# Reshaping an antibody against a helical face of ferredoxin

A surface that mixes exposed hydrophobic side chains with acids and amides poses a chemical problem: a binder must cover the greasy parts while replacing the hydrogen bonds that polar groups make with water. Here that surface is a mostly helical site on ferredoxin from Enterobacterales, and the binder is an antibody Fv. Every structure and binding outcome described here is computed rather than measured.

Target: MNAEFNDCIALCYRCATACDHCAAACLLDADASEMSVCISLNQQCAALCRVTAQLLAAQSELSEQLCTITSMACQLADWECQKHQHPHCQTCAEICLQCADSCMTVGMAE

Starting design: VH: QVQLVQSGAEVKKPGSSVKVSCKASGGSLLQFEFHWVRQAPGQGLEWIGRILAVFGLTNYNQKFKGRATITADKSTSTAYMELSSLRSEDTAVYYCARPDADTYGSLKYWGQGTLVTVSS VL: QIQLTQSPSSLSASVGDRVTITCSASSSVNDLYWYQQKPGKAPKAWIYYTDNLESGVPSRFSGSGSGTDYTLTISSLQPEDFATYYCQQNYEGLYTFGGGTKVEIK

Predicted complex (target, then binder):
């Protein structure tokens, strides 16, 4: 497994953790009802990141196509998290940007 | 190498519209958001807005809401900024810019700029 | 929306001088970014995440600050540092720039 795949796997797990943490923290915020889009996108991004890391580790033929989809999910999560002042949203936005780039790079490599 | 190449200078009459293009090469429009920033002669930088090209989602500086429209064409890797109801104070160099994966919140790559002159 | 106020608007200093530029935000931000712009050219990203130098930026440059108050410092001014410097923030996905500080070498 090449270093690029290993880096992408590590970023996916870090991103999934940050997105799950952010979604949980949003539910505890005073403005939780206004955070519903952020919660939903983080949950979707986390799920896709976990599956992507698993398929990359397994060297699945599906990995590159899934990386493209996961990159798009990370871009949405980044865009949404940027809108919110909470530190957990800003942290999530940062890792989602990195993960989106890594996933798209792998997904476009063929 | 990422390069952002913008359309050429334009001279416009007050009340008209201008549409500036920004073509991305050496990278994909699909991986990043794109920003538009302007600079009037002898003045500072002013952020206009941003687009997430893969989905067409936009955010605008409140000052330009209702006059600025940012779009992207994924098939040509080109972003656009249209400014309507032009006034003399809209005379400026208009830049497109985008971030890098390593630096959240920083605009690392800039186009060469497009001078828009609004003459009375 | 957050306003950034840079100070001073311009300054003149001698080669070797220590130069400090300040940027004040109307409310607290998480990080601040700095750009260098030379006449007739697009801005260049210079400092990100408050205190990290972009690739190729000389070590005489540094950034610091938190909350509402941030600084860019040039420890020993060089002739090539003549430029205008802008601060920028992106809190809540809305970007604003400071008014700029023009640095002139005596």
């Amino acid at each position: 497994m090449n270093a690029e795949f290993n880096d992408c796997i590590a970023l996916c797990y870090r991103c999934a953790t940050a997105c799950d943490h952010c979604a949980a923290a949003c539910l505890l915020d005073a403005d939780a009802s206004e955070m519903s889009v952020c919660i939903s996108l983080n949950q979707q991004c986390a799920a896709l990141c976990r599956v992507t890391a698993q398929l990359l580790a397994a060297q699945s033929e599906l990995s590159e196509q899934l990386c493209t989809i996961t990159s798009m999910a990370c871009q949405l999560a980044d865009w949404e998290c940027q809108k919110h002042q909470h530190p957990h949203c800003q942290t999530c936005a940062e890792i989602c940007l990195q993960c989106a780039d890594s996933c798209m790079t792998v997904g476009m490599a063929e | 190498q990422v390069q952002l190449v913008q359309s050429g200078a334009e001279v416009k009459k007050p009340g008209s519209s201008v549409k500036v293009s920004c073509k991305a090469s050496g990278g994909s429009l699909l991986q990043f958001e794109f920003h538009w920033v302007r600079q009037a002669p002898g003045q500072g930088l002013e952020w206009i807005g941003r687009i997430l090209a893969v989905f067409g989602l936009t955010n605008y500086n409140q000052k330009f809401k209702g006059r600025a429209t940012i779009t992207a064409d994924k098939s040509t890797s080109t972003a656009y900024m249209e400014l309507s109801s032009l006034r003399s104070e809209d005379t400026a160099v208009y830049y497109c810019a985008r971030p890098d994966a390593d630096t959240y919140g920083s605009l690392k790559y800039w186009g060469q700029g497009t001078l828009v002159t609004v003459s009375s | 929306q957050i306003q950034l106020t840079q100070s001073p608007s311009s300054l003149s200093a001698s080669v070797g001088d220590r130069v400090t530029i300040t940027c004040s935000a109307s409310s607290s931000v998480n990080d601040l970014y700095w750009y260098q712009q030379k006449p007739g050219k697009a801005p260049k990203a210079w400092i990100y995440y408050t205190d990290n130098l972009e690739s190729g930026v000389p070590s005489r440059f540094s950034g610091s600050g938190s909350g509402t108050d941030y600084t860019l410092t040039i420890s020993s001014l060089q002739p090539e540092d003549f430029a205008t410097y802008y601060c920028q923030q992106n809190y809540e996905g809305l970007y604003t720039f400071g008014g700029g500080t023009k640095v002139e070498i005596k």

HC and LC mark the antibody's heavy- and light-chain residues, and all others belong to the target. Numbering is sequential along each chain. Each variant is compared with the baseline, the best design so far.

## HC p.Arg50Val

Q: What happens when valine replaces this CDR-H2 arginine?

A: The variant scores far below the baseline and is dropped. HC Arg50 lies against Trp79 and hydrogen-bonds to Gln82. Valine has neither the reach nor the polar tip for that role, which may explain why the model cannot place the variant reliably.

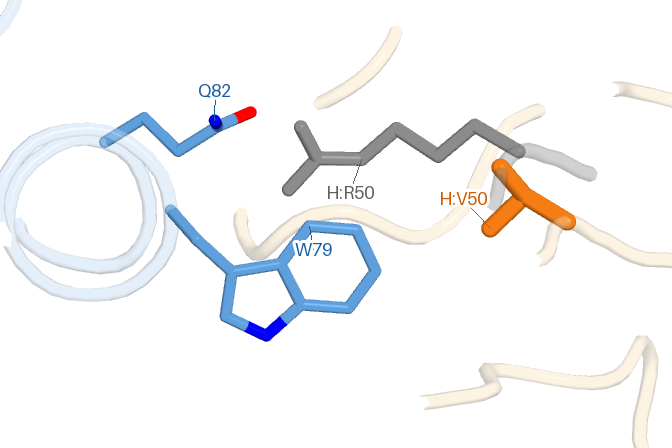
HC p.Arg50Val with target Trp79 and Gln82, showing the old side chain in gray, the new in orange and target residues in blue. Only one of the repeated predictions is pictured each time, with dashes for its possible hydrogen bonds; the text follows the consensus of the predictions, so the two can differ.

## HC p.Thr58Leu / LC p.Tyr91Lys

Q: How does a CDR-H2 leucine fare alongside a CDR-L3 lysine?

A: The calculation disfavors the pair, so the baseline stays. HC position 58 only grazes Trp79 with either residue. LC Lys91 still touches Gln85 but lacks the tyrosine's hydrogen bond to its backbone. That loss may matter, though neither substitution is tested alone.

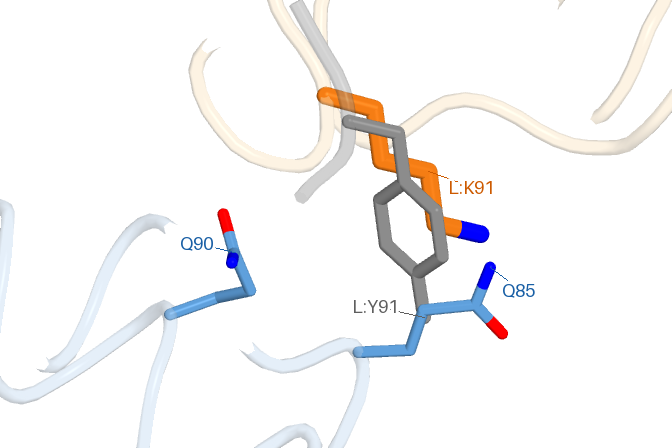
LC p.Tyr91Lys with target Gln85 and Gln90.

## HC p.Tyr104Ser

Q: What follows from trading a CDR-H3 tyrosine for serine?

A: The substitution is predicted to boost binding and is kept. HC Tyr104 spreads across Gln82, Ala93, Glu94 and Leu97. Serine covers less, touching Ala93, but hydrogen-bonds to Asp78 and Gln82, while CDR-H1 gains contacts with Trp79, Asp101 and Met104. Satisfying polar groups seems to outweigh the lost coverage.

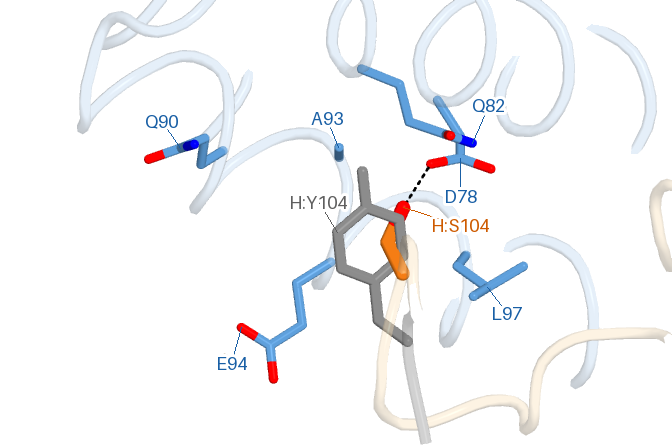
HC p.Tyr104Ser with target Asp78, Gln82, Gln90, Ala93, Glu94 and Leu97.

## HC p.Ser28Leu

Q: How does leucine compare with serine here in CDR-H1?

A: By the model, this variant is less likely to bind, and serine stays. Both residues touch Met108. Nearby, HC Leu30 loses its backbone hydrogen bond to Gln75 and its Met104 contact, and HC Gln31 stops resting against Asp101. Although LC Asn30 now reaches Gln90, the added bulk appears to unsettle CDR-H1.

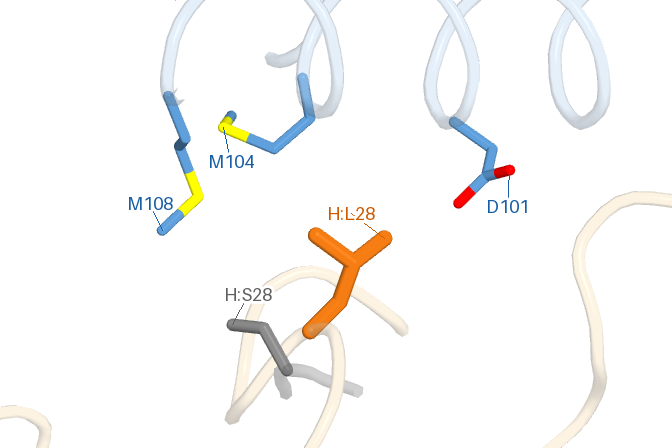
HC p.Ser28Leu with target Asp101, Met104 and Met108.

## HC p.Leu30Phe / LC p.Asn90Leu

Q: What do a CDR-H1 phenylalanine and a CDR-L3 leucine do together?

A: They score above the baseline, and both carry forward. HC Phe30 keeps the backbone hydrogen bond to Gln75 but loses the Met104 contact. LC Leu90 settles against Gln82, which asparagine only brushed. Hydrogen bonds form from HC Gln31 to Thr105 and between the backbones of LC Gly93 and target Gln82, while HC Ser104 loses its bond to Gln82. Either substitution could be responsible.

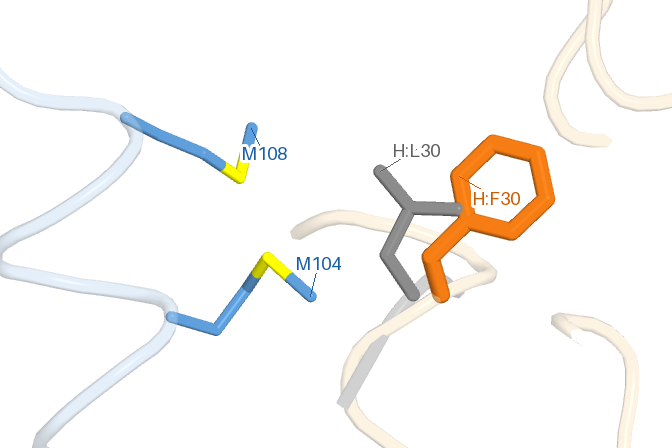
HC p.Leu30Phe with target Met104 and Met108.

## HC p.Asn59Phe

Q: What if this CDR-H2 amide becomes an aromatic ring?

A: Predicted binding diminishes sharply, so asparagine is retained. HC Asn59 sits against Trp79. A ring might seem a natural partner for tryptophan, but the variant has no dependable placement on the target. Phenylalanine may be too large where HC Arg50, HC Leu52 and HC Leu57 already gather.

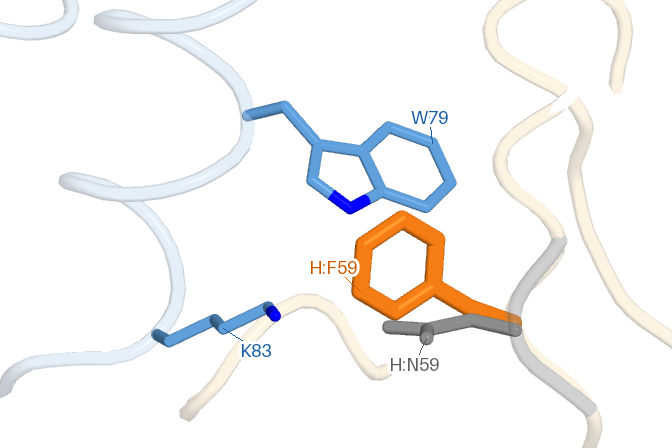
HC p.Asn59Phe laid onto the earlier design's pose, with target Trp79 and Lys83.

## LC p.Tyr49Glu

Q: How does glutamate fare in place of this CDR-L2 tyrosine?

A: It scores below the baseline and is set aside. LC Tyr49 rests against Glu94, whereas glutamate puts a negative charge beside that acid. Repulsion and lost packing are the likely costs.

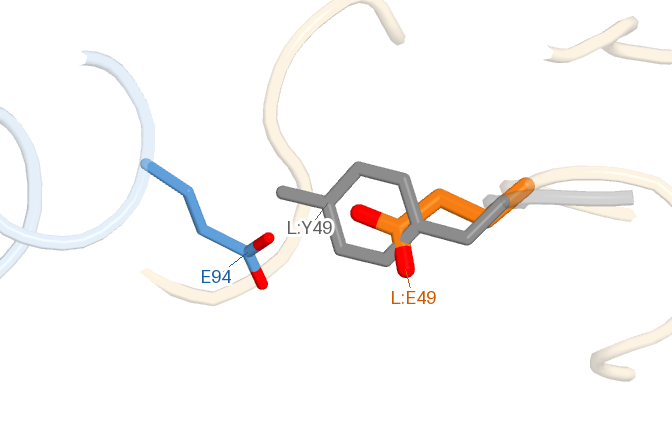
LC p.Tyr49Glu with target Glu94.

## HC p.Arg50Tyr / HC p.Ala101Gly

Q: What comes of tyrosine in CDR-H2 with glycine in CDR-H3?

A: The pair is strongly disfavored by the calculation and is dropped. The antibody sits differently: HC Tyr50 meets Lys83 instead of the arginine's partners, Trp79 and Gln82. HC Gly101 skims Trp79, whereas alanine lay against Asp101. The valine variant suggests that losing arginine matters, but glycine may contribute.

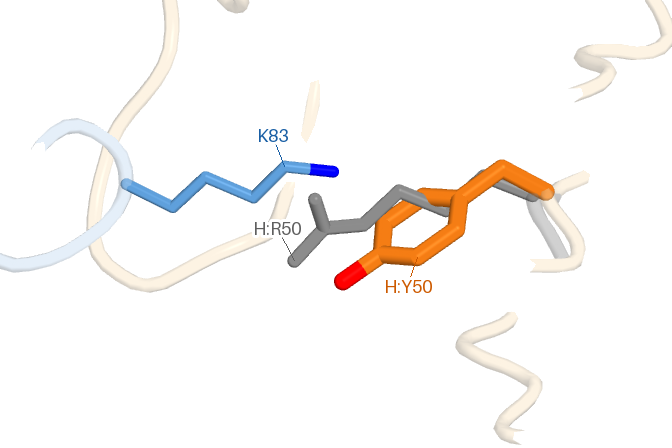
HC p.Arg50Tyr with target Lys83, the old binder laid onto the new pose.

## HC p.Phe34Ile

Q: What is the effect of isoleucine at this CDR-H1 position?

A: The calculation favors it, and it joins the baseline. Neither side chain touches the target consistently, so contacts do not explain the gain. An effect on the antibody's internal packing is possible.

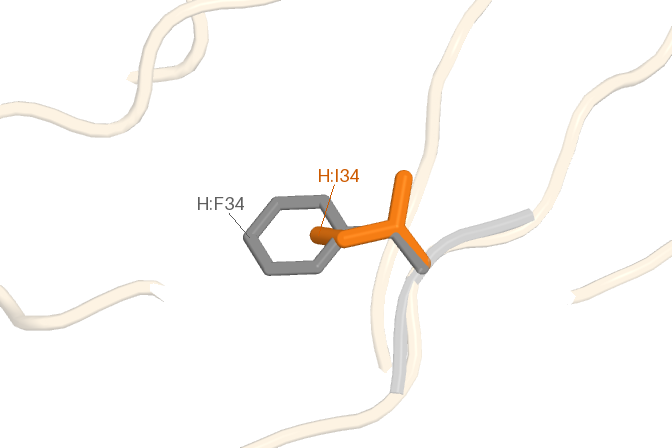
HC p.Phe34Ile, with no target residue close enough to draw.

## HC p.Arg50Trp / LC p.Glu92Gln

Q: What happens when both charged residues become neutral?

A: The model rates this variant far less likely to bind, and the baseline stands. HC Arg50 engages Trp79 and Gln82, and the LC Glu92 backbone hydrogen-bonds to Gln85, but no trustworthy complex emerges with their replacements. Since glutamine could keep a backbone bond, suspicion falls on the arginine's loss, although the pair does not isolate it.

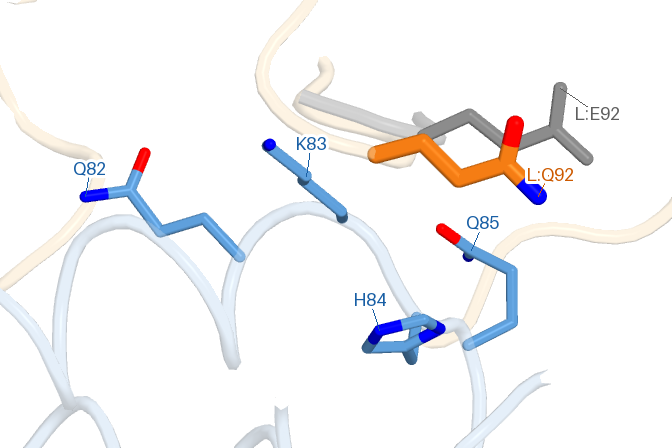
LC p.Glu92Gln laid onto the earlier design's pose, with target Gln82, Lys83, His84 and Gln85.

## HC p.Val54Ala / HC p.Ala101Val

Q: What if one side chain shrinks while another grows?

A: This variant scores far below the baseline and is discarded. HC Val54 touches Met72, while its replacement only grazes Gln75. HC Val101 keeps the alanine's contact with Asp101, but HC Gln31 loses hydrogen bonds to Asp101 and Thr105, and HC Phe32 leaves Leu97. Lost hydrophobic contact and crowding near Asp101 are both plausible causes.

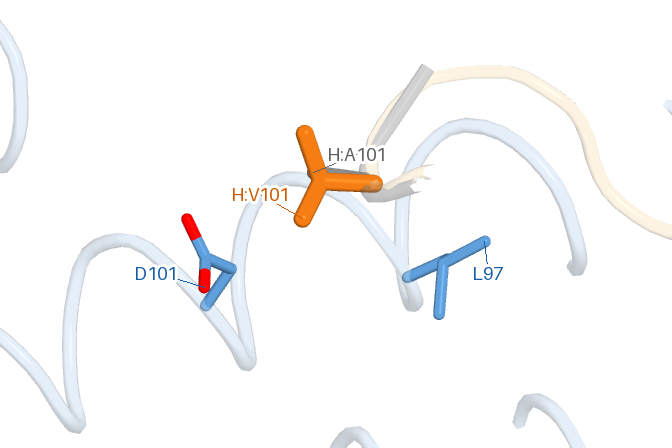
HC p.Ala101Val with target Leu97 and Asp101.

## HC p.Ser104Tyr

Q: How does the original tyrosine fare in the current baseline?

A: It is predicted to diminish binding, so serine remains. The ring adds packing against Gln82 and Leu97 but gives up the hydrogen bond to Asp78. LC Asn30 also loses its contacts with Gln85 and Gln90. Again, a partner for Asp78 appears more valuable than coverage alone.

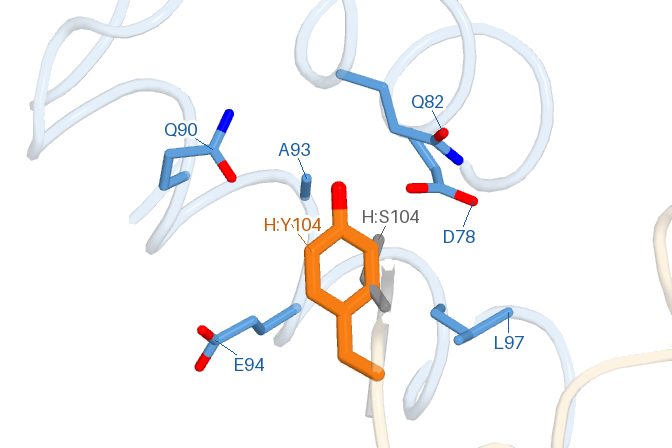
HC p.Ser104Tyr with target Asp78, Gln82, Gln90, Ala93, Glu94 and Leu97.

## HC p.Glu33Leu

Q: What does replacing this CDR-H1 acid with leucine do?

A: The calculation heavily disfavors it, and glutamate stays. Leucine removes a like charge near Asp78 and still touches Trp79, but cannot make the glutamate's hydrogen bond to Gln82. Bonds from HC Gln31 to Asp101 and Thr105, and from HC Ser104 to Asp78, also disappear. This polar network seems worth more than relief from repulsion.

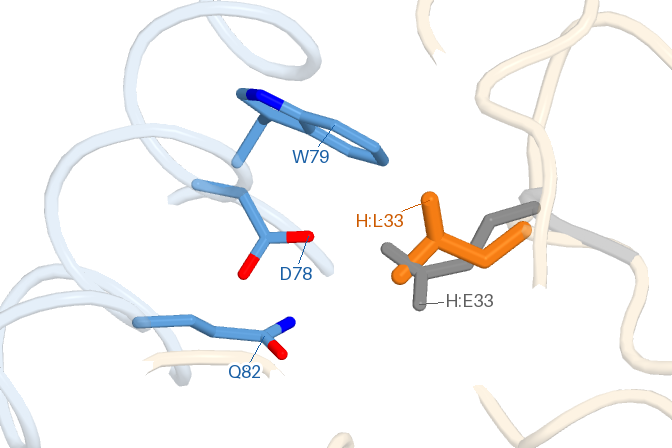
HC p.Glu33Leu with target Asp78, Trp79 and Gln82.

## HC p.Ser104His / HC p.Leu107Phe

Q: How do histidine and phenylalanine fare together in CDR-H3?

A: By the model, the variant is more likely to bind, and it becomes the baseline. HC His104 keeps the serine's hydrogen bond to Asp78 and contacts with Ala93 and Glu94, and also lies against Gln82 and Leu97. It may thus combine serine's polar role with tyrosine's coverage. HC position 107 has no lasting target contact before or after, but could contribute indirectly.

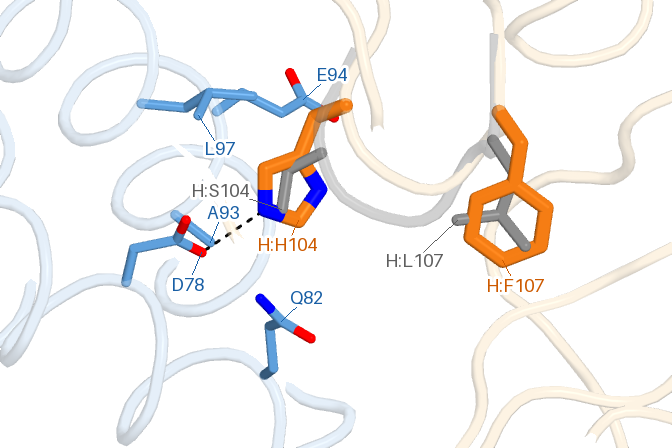
HC p.Ser104His / HC p.Leu107Phe with target Asp78, Gln82, Ala93, Glu94 and Leu97.

## HC p.Phe30Tyr / LC p.Tyr91Asp

Q: What results from a hydroxyl in CDR-H1 and an acid in CDR-L3?

A: The pair scores below the baseline and is not kept. Either ring at HC position 30 touches Met104 and Met108, with the backbone bonded to Gln75. LC Asp91 keeps the tyrosine's contact with Gln85 and adds a hydrogen bond, while LC Glu92 loses its contact there. These changes do not clearly explain the result.

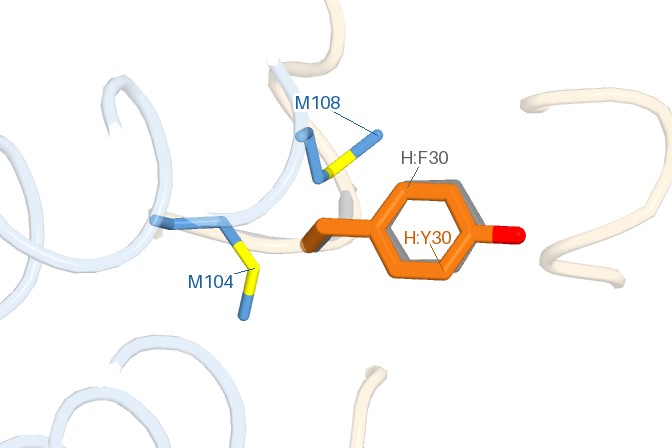
HC p.Phe30Tyr with target Met104 and Met108.

## What this target wants

The best design overall carries HC p.Leu30Phe / HC p.Phe34Ile / HC p.Tyr104His / HC p.Leu107Phe / LC p.Asn90Leu. It scores far above the start, and its interface is predicted with confidence.

Final design: VH: QVQLVQSGAEVKKPGSSVKVSCKASGGSLFQFEIHWVRQAPGQGLEWIGRILAVFGLTNYNQKFKGRATITADKSTSTAYMELSSLRSEDTAVYYCARPDADTHGSFKYWGQGTLVTVSS VL: QIQLTQSPSSLSASVGDRVTITCSASSSVNDLYWYQQKPGKAPKAWIYYTDNLESGVPSRFSGSGSGTDYTLTISSLQPEDFATYYCQQLYEGLYTFGGGTKVEIK

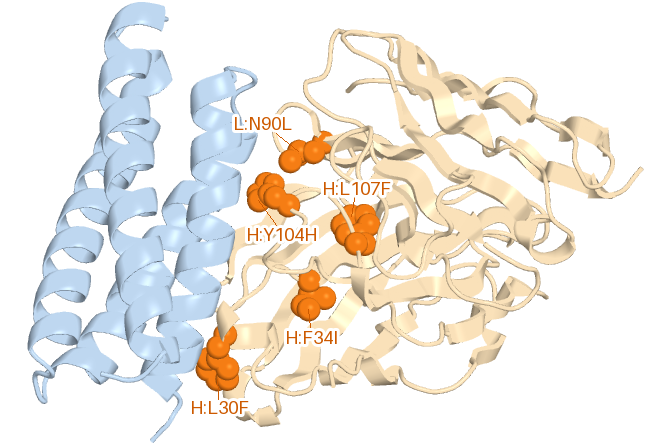
The final complex, with the target pale blue, the binder pale orange and side chains that differ from the start as orange spheres.

The predictions favor a binder that surrounds Trp79 and hydrogen-bonds to Gln82, using the long, charged side chains of HC Arg50 and HC Glu33. At HC position 104 they favor a hydrogen-bond partner for Asp78, with histidine also covering nearby surface. The HC Gln31 amide engages Asp101 and Thr105, alongside a small HC Ala101. Aromatic rings cover other parts of the site: HC Phe55 on Met72 and Leu76, HC Phe30 on Met104 and Met108, and LC Tyr91 on Gln85. Away from direct contact, isoleucine is preferred to phenylalanine at HC position 34.

The predictions disfavor every tested variant lacking HC Arg50, as well as added bulk at HC positions 28 and 59 and an acid at LC position 49, facing Glu94. They also caution against relieving a charge conflict at the price of a hydrogen bond to Gln82.